User: Which surface does this nanobody cover on its target, a bacteriocin immunity protein from Latilactobacillus?

Target: MKNMPISRQQQIVTLLINLKYELSRQDSIELTTECIDNLTQPELNDFMINVALNQFLKEMTNLIGFEGLKLNQNAAEIVAQLKELSLKKTGRSPLSSLLFSSLFGNW

Starting nanobody: QVQLVETGGGLVQAGGSLRLSCVASGGNSIILGVGWFRQAPGKERDFVAGIIWFDGSAYYQDSVKGRFTISRDNAKNTVYLQMNSLKPEDTAVYYCKAVAASRDRGYERYDVWGRGTLVTVSS

The predicted pose of the binder on its target:
Amino acid sequence: MKNMPISRQQQIVTLLINLKYELSRQDSIELTTECIDNLTQPELNDFMINVALNQFLKEMTNLIGFEGLKLNQNAAEIVAQLKELSLKKTGRSPLSSLLFSSLFGNW
Amino acid sequence: QVQLVETGGGLVQAGGSLRLSCVASGGNSIILGVGWFRQAPGKERDFVAGIIWFDGSAYYQDSVKGRFTISRDNAKNTVYLQMNSLKPEDTAVYYCKAVAASRDRGYERYDVWGRGTLVTVSS
């Protein structure tokens, strides 16, 4: 069994951690944490990553569309990037710039 | 929480080189990124260079581009700052900062700082 490309899995996990940082409503925080737990287990393959991410996006979309969850601009941008990754597209250069500002823009 | 220890500071003549190391240990955490900051006497702490962990993307303050290189060794959880063509204006205490997420606390994001290492560049 071949190992998954660590970069894509790590990218998704990094996005979810930063999304959680931007969330304030408990149900959205718990949903995001559950997805991180599923994606930080050993021996993941690309299919399992896509199943977990797609389930998360479906539930998050329901919270936004039908249960009144509002996202700030950073959170909305992160969800958009996660959706692109669920379609097996690689995130583009804006992701690294977004993460850099979030991680190092405050001292 | 993760602990950071900087080493490699010292006295060097202008035009010289130094390599700083930042070793991360403990913490049961996912490292998201590591950066170097510096504080010169009488000045505020300022960003020098940073590295995003998952893809290794590096970012630099304009004044150090082409002279400084940030890199990492994943096996040793160590981040390096190679400083070449040093100038007296680079004299400062250099601090390593990490941003990490705690596995024990539901991946809560947090910052940690090292204690700093002094770099003195003489004319």

Advisor: It covers a mostly helical face, where the target's hydrophobic Ile17, Leu99, Phe100, Leu103 and Phe104 lie among polar residues such as Gln11, Asp37 and Ser96. All three CDR loops and part of the framework take part. Numbering is sequential along each chain and follows no antibody scheme. None of these binders has been made or assayed; structures and outcomes alike are predictions.

User: What happens with tryptophan in place of the binder's Tyr59?

Advisor: This CDR2 tyrosine lies against target Ser96 and Phe100 and hydrogen-bonds to the backbone of Ser96 and Ser97. Predicted binding is essentially unchanged, so the starting nanobody remains the template, the best design so far and the one each new design is built on. Tryptophan loses the hydrogen bonds but rests on all of those residues, which may compensate.

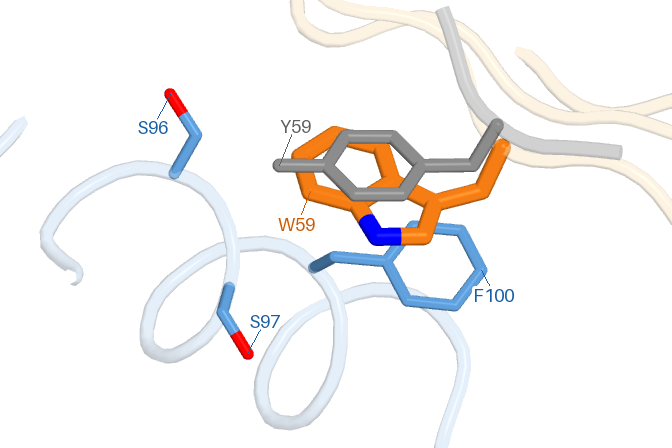
Tryptophan in place of Tyr59 beside target Ser96, Ser97 and Phe100, with the old side chain gray, the new one orange and target residues blue. Each close-up shows one of several predicted models, with close polar atoms joined by dashes; a bond that most other predictions lack is treated as absent in the text.

User: And isoleucine in place of Phe54, with leucine in place of Val99?

Advisor: Phe54 in CDR2 touches target Gln10, Gln11, Thr14, Leu95 and Leu99, while Val99 in CDR3 meets target Leu103. The pair is predicted to impair binding and is dropped. No reliable model of the complex emerges, and either mutation could be responsible.

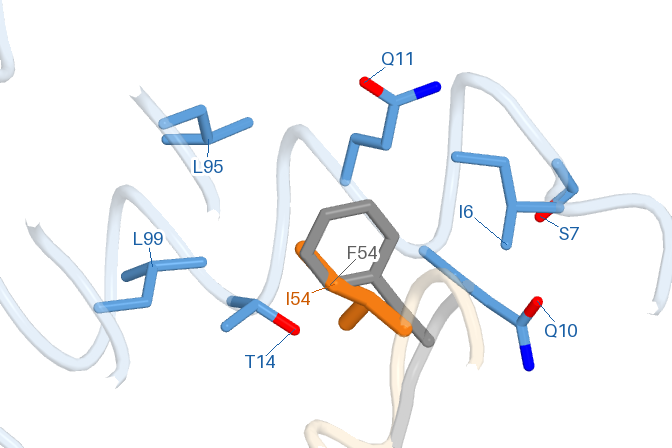
Isoleucine in place of Phe54, near target Gln11, Thr14, Leu95 and Leu99.

User: What about glycine in place of Phe54, alone?

Advisor: This removes the ring from that same patch. It is predicted to be harmless, though the template stays. The glycine backbone hydrogen-bonds to the backbone of target Gln11, and binder Asp55 also reaches Gln11. These gains may offset the missing ring.

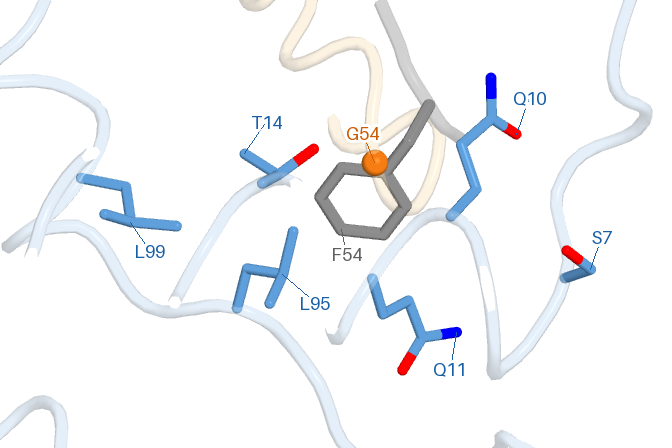
Glycine in place of Phe54, near target Gln10, Gln11 and Thr14.

User: How does glutamate in place of Leu32 fare?

Advisor: Leu32 in CDR1 sits against target Ile17 and Leu103. The calculation disfavors the mutation, so leucine stays. The new arrangement is uncertain, but a charge between hydrophobic side chains would probably lose water without gaining a partner.

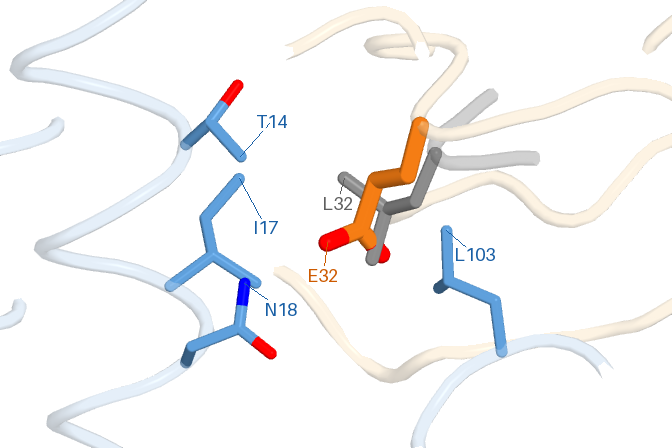
Glutamate in place of Leu32, near target Ile17 and Leu103.

User: And leucine in place of Asp55?

Advisor: Asp55 in CDR2 hydrogen-bonds to target Ser96. Predicted binding is reduced, and aspartate is kept. The new contacts cannot be read with confidence, though leucine's inability to make that bond is a plausible cause.

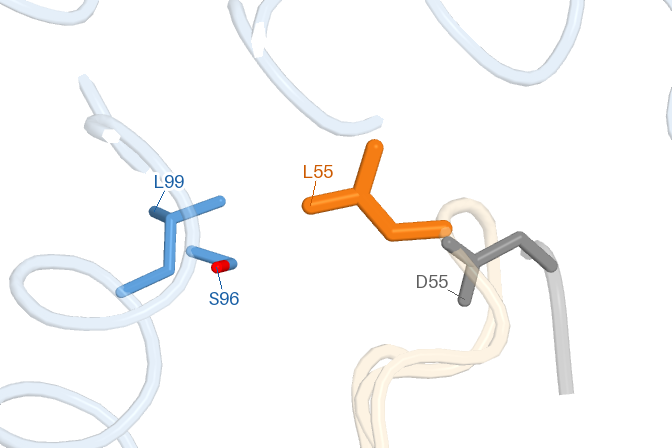
Leucine in place of Asp55, near target Ser96 and Leu99.

User: What does tyrosine in place of Gly33 do?

Advisor: Gly33 in CDR1 only grazes target Leu103 and Phe104. Tyrosine is predicted to be harmful and is not adopted. The nanobody has no dependable placement, perhaps because the ring needs more room than the site offers.

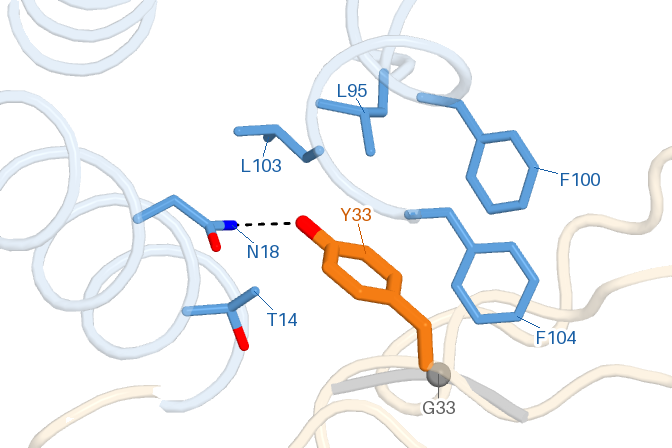
Tyrosine in place of Gly33, near target Phe100, Leu103 and Phe104.

User: What about threonine in place of Ile30?

Advisor: Ile30 in CDR1 leans on target Ile17. Predicted binding is about the same, leaving the template as it is. Threonine still touches Ile17, suggesting that a smaller branched side chain suffices. Elsewhere, binder Phe54 gains a backbone hydrogen bond to target Gln11, while binder Arg109 loses its bond to target Asn18.

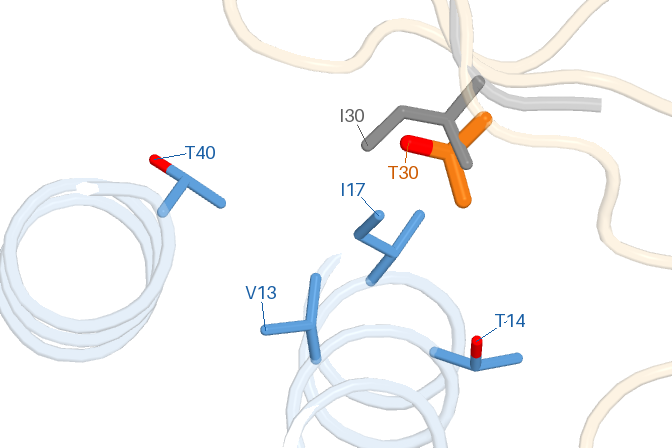
Threonine in place of Ile30, near target Val13, Thr14 and Ile17.

User: Suppose a design has phenylalanine in place of both Gly33 and Tyr59?

Advisor: Gly33 skims target Leu103 and Phe104, and Tyr59 bonds to the target backbone at Ser96 and Ser97. Predicted binding is greatly reduced, and neither mutation is kept. Without a trustworthy structure, crowding at position 33 and loss of the tyrosine hydroxyl both remain possible causes.

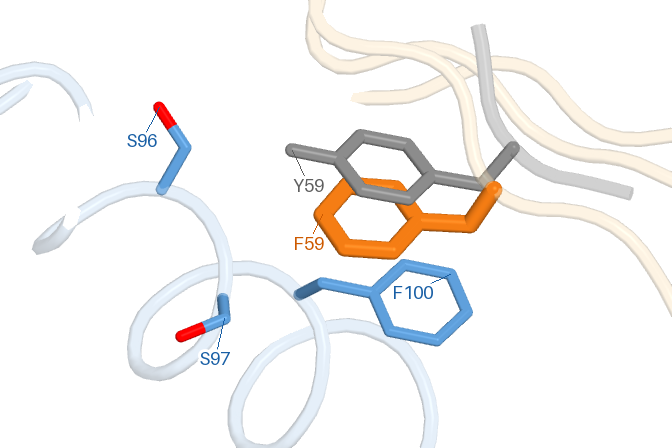
Phenylalanine in place of Tyr59, near target Ser96, Ser97 and Phe100.

User: And alanine in place of Gly33, with leucine in place of Tyr107?

Advisor: Gly33 lies just at target Leu103 and Phe104. Tyr107 in CDR3 rests on target Ile36 and Asp37 and hydrogen-bonds to Asp37 and Thr40. This design is strongly disfavored by the calculation and set aside. Its geometry is unresolved. Leucine cannot make those bonds, and even a methyl group might disturb position 33, but the effects cannot be separated.

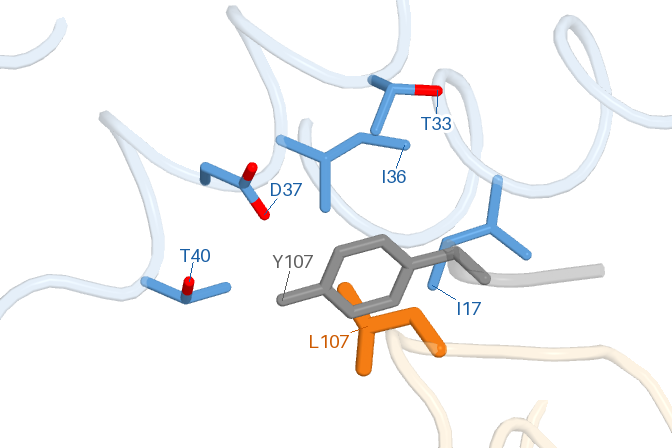
Leucine in place of Tyr107, near target Ile36, Asp37 and Thr40.

User: What comes of glutamate in place of Gly35?

Advisor: Gly35, at the end of CDR1, brushes target Phe104. The mutation is predicted to impair binding severely, so glycine stays. No clear complex is modelled, but a long, charged side chain probably fits poorly beside that aromatic ring.

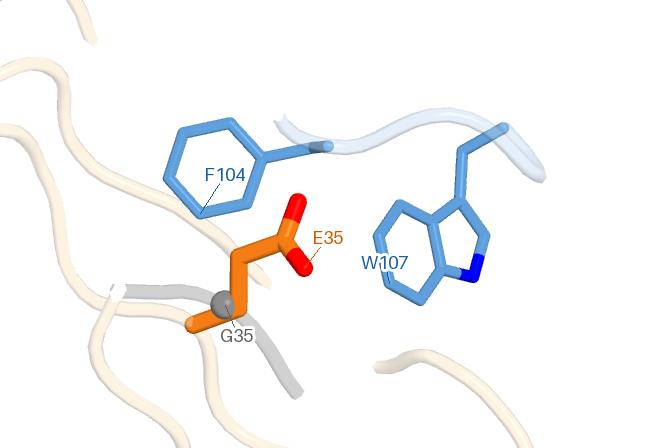
Glutamate in place of Gly35, near target Phe104 and Trp107.

User: How about proline in place of Ile52?

Advisor: Ile52 in CDR2 contacts target Phe100. Proline is predicted to improve binding, and this design becomes the template. The nanobody shifts, with proline touching target Phe100 and Phe104, binder Trp53 reaching target Ile6 and Thr14, and binder Ile30 reaching target Val13. Some contacts go, including that of binder Leu32 with target Leu103. The benefit may come from reseating the loops as much as from proline's own contacts.

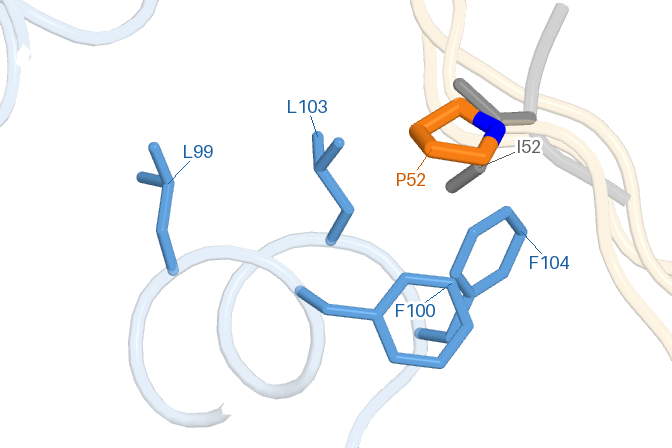
Proline in place of Ile52, near target Phe100 and Phe104.

User: On that template, what does aspartate in place of Gly33 do?

Advisor: Gly33 now makes only glancing contact with target Phe104. Predicted binding is reduced, so the template stands. Aspartate reaches the target's Trp107, but the nanobody moves, and its Phe47 and Pro52 both leave target Phe100. That loss probably outweighs the new contacts of binder Trp53 with target Leu15 and Asn18.

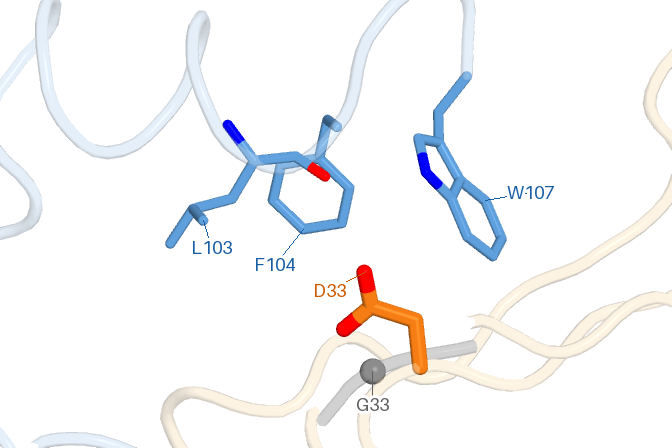
Aspartate in place of Gly33, near target Leu103, Phe104 and Trp107.

User: And leucine in place of Gly33?

Advisor: This puts a hydrophobic group where glycine scarcely meets target Phe104. It is predicted to be very harmful and is discarded. The contacts are uncertain, but with aromatic, acidic and aliphatic replacements all disfavored, the position seems to need glycine's small size or backbone freedom.

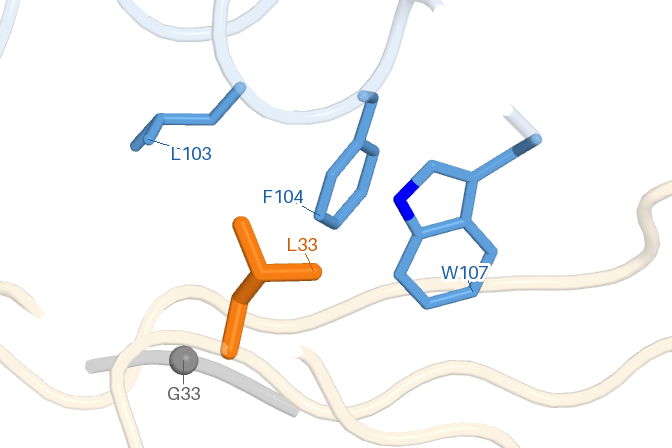
Leucine in place of Gly33, near target Leu103, Phe104 and Trp107.

User: What about lysine in place of Leu32, with phenylalanine in place of Tyr107?

Advisor: In this template, Leu32 touches target Thr14 and Ile17. Tyr107 lies along target Ile17, Thr33, Ile36 and Asp37, hydrogen-bonding to Asp37. Predicted binding falls sharply, and both mutations are left behind. There is no credible structure to inspect. A charge beside Ile17, the missing hydroxyl beside Asp37, or both could account for it.

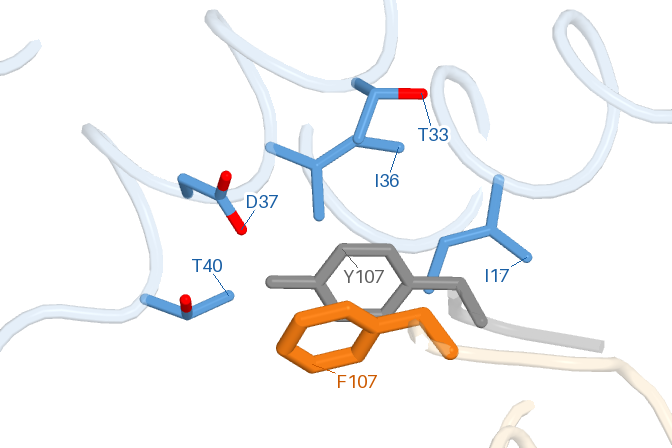
Phenylalanine in place of Tyr107, laid onto the template's pose near target Ile17, Thr33, Ile36 and Asp37.

User: And serine in place of Ile30, with valine in place of Ile51?

Advisor: Ile30 covers target Val13 and Ile17, while Ile51 in CDR2 hardly reaches target Phe104. The calculation strongly disfavors the pair, so the template holds. The binding mode is unclear. Both mutations trim hydrophobic bulk, which might loosen the interface or the loops, but neither can be singled out.

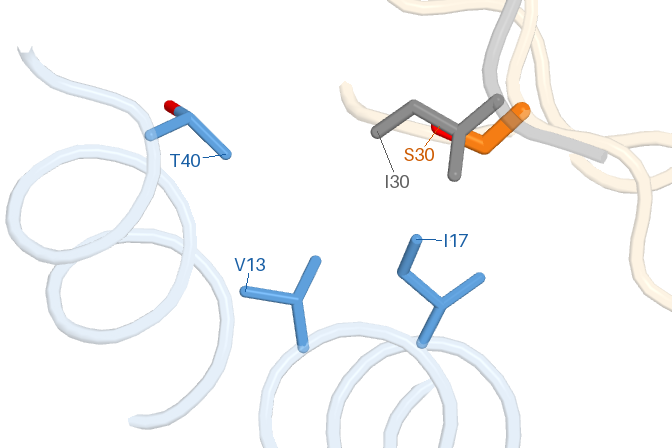
Serine in place of Ile30, near target Val13 and Ile17.

User: What happens with tyrosine in place of Phe54 and tryptophan in place of Tyr107?

Advisor: Phe54 now sits among target Thr14, Leu15, Leu95, Leu99, Phe100 and Leu103, and Tyr107 spans target Ile17, Thr33, Ile36 and Asp37. Together the mutations are predicted to be helpful, and both join Pro52 in the template.

Tyr54 keeps much of the packing and hydrogen-bonds to the backbone of target Phe100, while its own backbone bonds to target Gln11. The binder's Trp107 preserves the bond to target Asp37 and lies against Ile17, Lys20, Ile36 and Thr40. Binder Arg103 gains a salt bridge to that same aspartate. Rings bearing a hydrogen-bond donor seem to suit these partly polar patches, although each mutation's share is unknown.

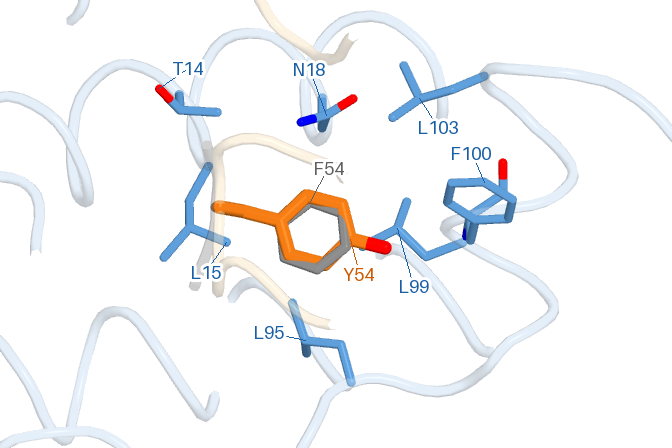
Tyrosine in place of Phe54, near target Thr14, Leu15, Leu95, Leu99 and Phe100.

User: How does aspartate in place of Ile51 fare?

Advisor: Ile51 has only marginal contact with target Asn3 and Phe100. The mutation is predicted to be harmless but is not carried forward. Aspartate and the backbone of binder Ser57 hydrogen-bond to Asn3, while binder Lys97 loses target Phe104, which may amount to an even trade.

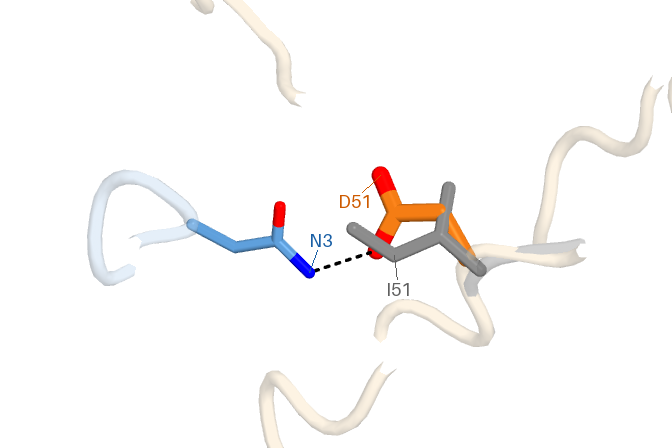
Aspartate in place of Ile51, near target Asn3.

User: What about isoleucine in place of Pro52?

Advisor: Pro52 now rests only on target Phe100, and this mutation restores the starting residue. Predicted binding is improved, making this the template. Isoleucine contacts target Ser96, Leu99, Phe100 and Leu103, a broader patch than it covers in the starting nanobody. Binder Tyr54 gains a hydrogen bond to target Gln81, and binder Asp55 regains its bond to Ser96. The preference at position 52 apparently depends on context, with proline favored alongside the binder's Phe54 and Tyr107, and isoleucine alongside Tyr54 and Trp107.

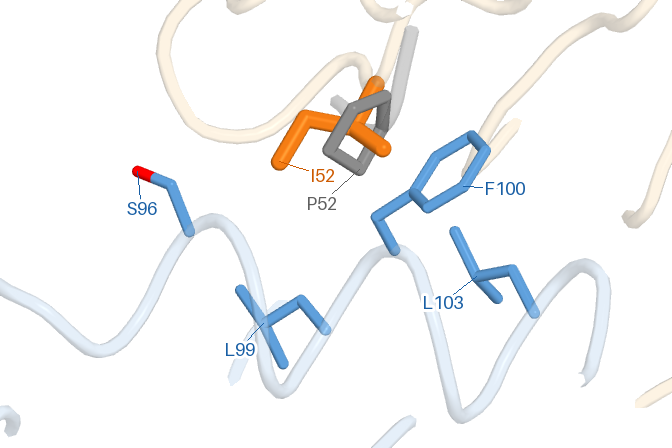
Isoleucine in place of Pro52, near target Ser96, Leu99, Phe100 and Leu103.

User: And threonine in place of Ser57, with lysine in place of Arg103?

Advisor: Ser57 in CDR2 hydrogen-bonds to target Ser96. Arg103 in CDR3 forms the salt bridge with target Asp37 and bonds to Thr40. Predicted binding is roughly unchanged, and the template is retained. Threonine simply rests on Ser96, and lysine scarcely reaches Asp37. The contacts do not explain why these losses cost so little.

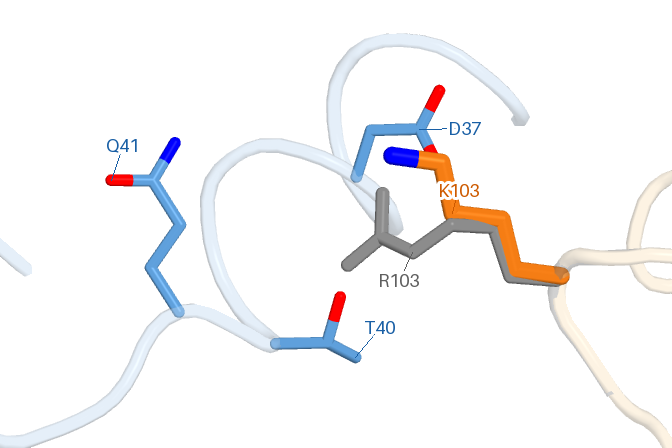
Lysine in place of Arg103, near target Asp37, Thr40 and Gln41.

User: Which design is best overall?

Advisor: It is the one with tyrosine in place of Phe54 and tryptophan in place of Tyr107, with isoleucine back at position 52. Its predicted binding is greatly improved over the start, and its interface is modelled with confidence.

Its sequence: QVQLVETGGGLVQAGGSLRLSCVASGGNSIILGVGWFRQAPGKERDFVAGIIWYDGSAYYQDSVKGRFTISRDNAKNTVYLQMNSLKPEDTAVYYCKAVAASRDRGWERYDVWGRGTLVTVSS

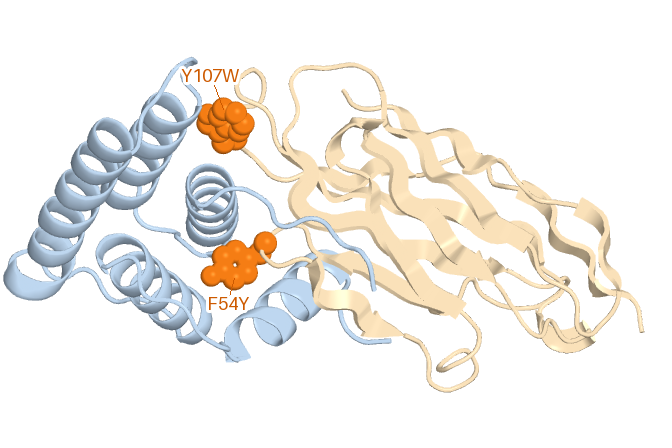
The whole final complex, with the target pale blue, the binder pale orange and the changed binder side chains, Tyr54 and Trp107, as orange spheres.

User: So what does this target want from a binder?

Advisor: The predictions favor a hydrophobic center. The binder's Leu32, Ile52 and Val99, with framework Phe37 and Phe47, cover target Ile17, Leu99, Phe100, Leu103 and Phe104. Around it they favor aromatic side chains that also donate hydrogen bonds, supported here as a pair: Tyr54 by target Leu15, Gln81 and Leu95, and Trp107 by target Ile36 and Asp37. Binder Asp55 supplies a polar partner for target Ser96, and binder Arg109, which is never varied, bonds to target Asn18 and Ser102.

There is predicted latitude in the binder for threonine at 30, aspartate at 51, tryptophan at 59, or threonine at 57 with lysine at 103. Even glycine at 54 is tolerated in the starting nanobody, so an extensive contact need not be an essential one. Position 52 is worth revisiting whenever other interface residues change.

The predictions favor keeping glycine at binder positions 33 and 35, keeping charge away from position 32, and avoiding leucine at 55. They also suggest retaining a hydrogen-bond donor at binder position 107, although the disfavored designs that lack one each carry another mutation.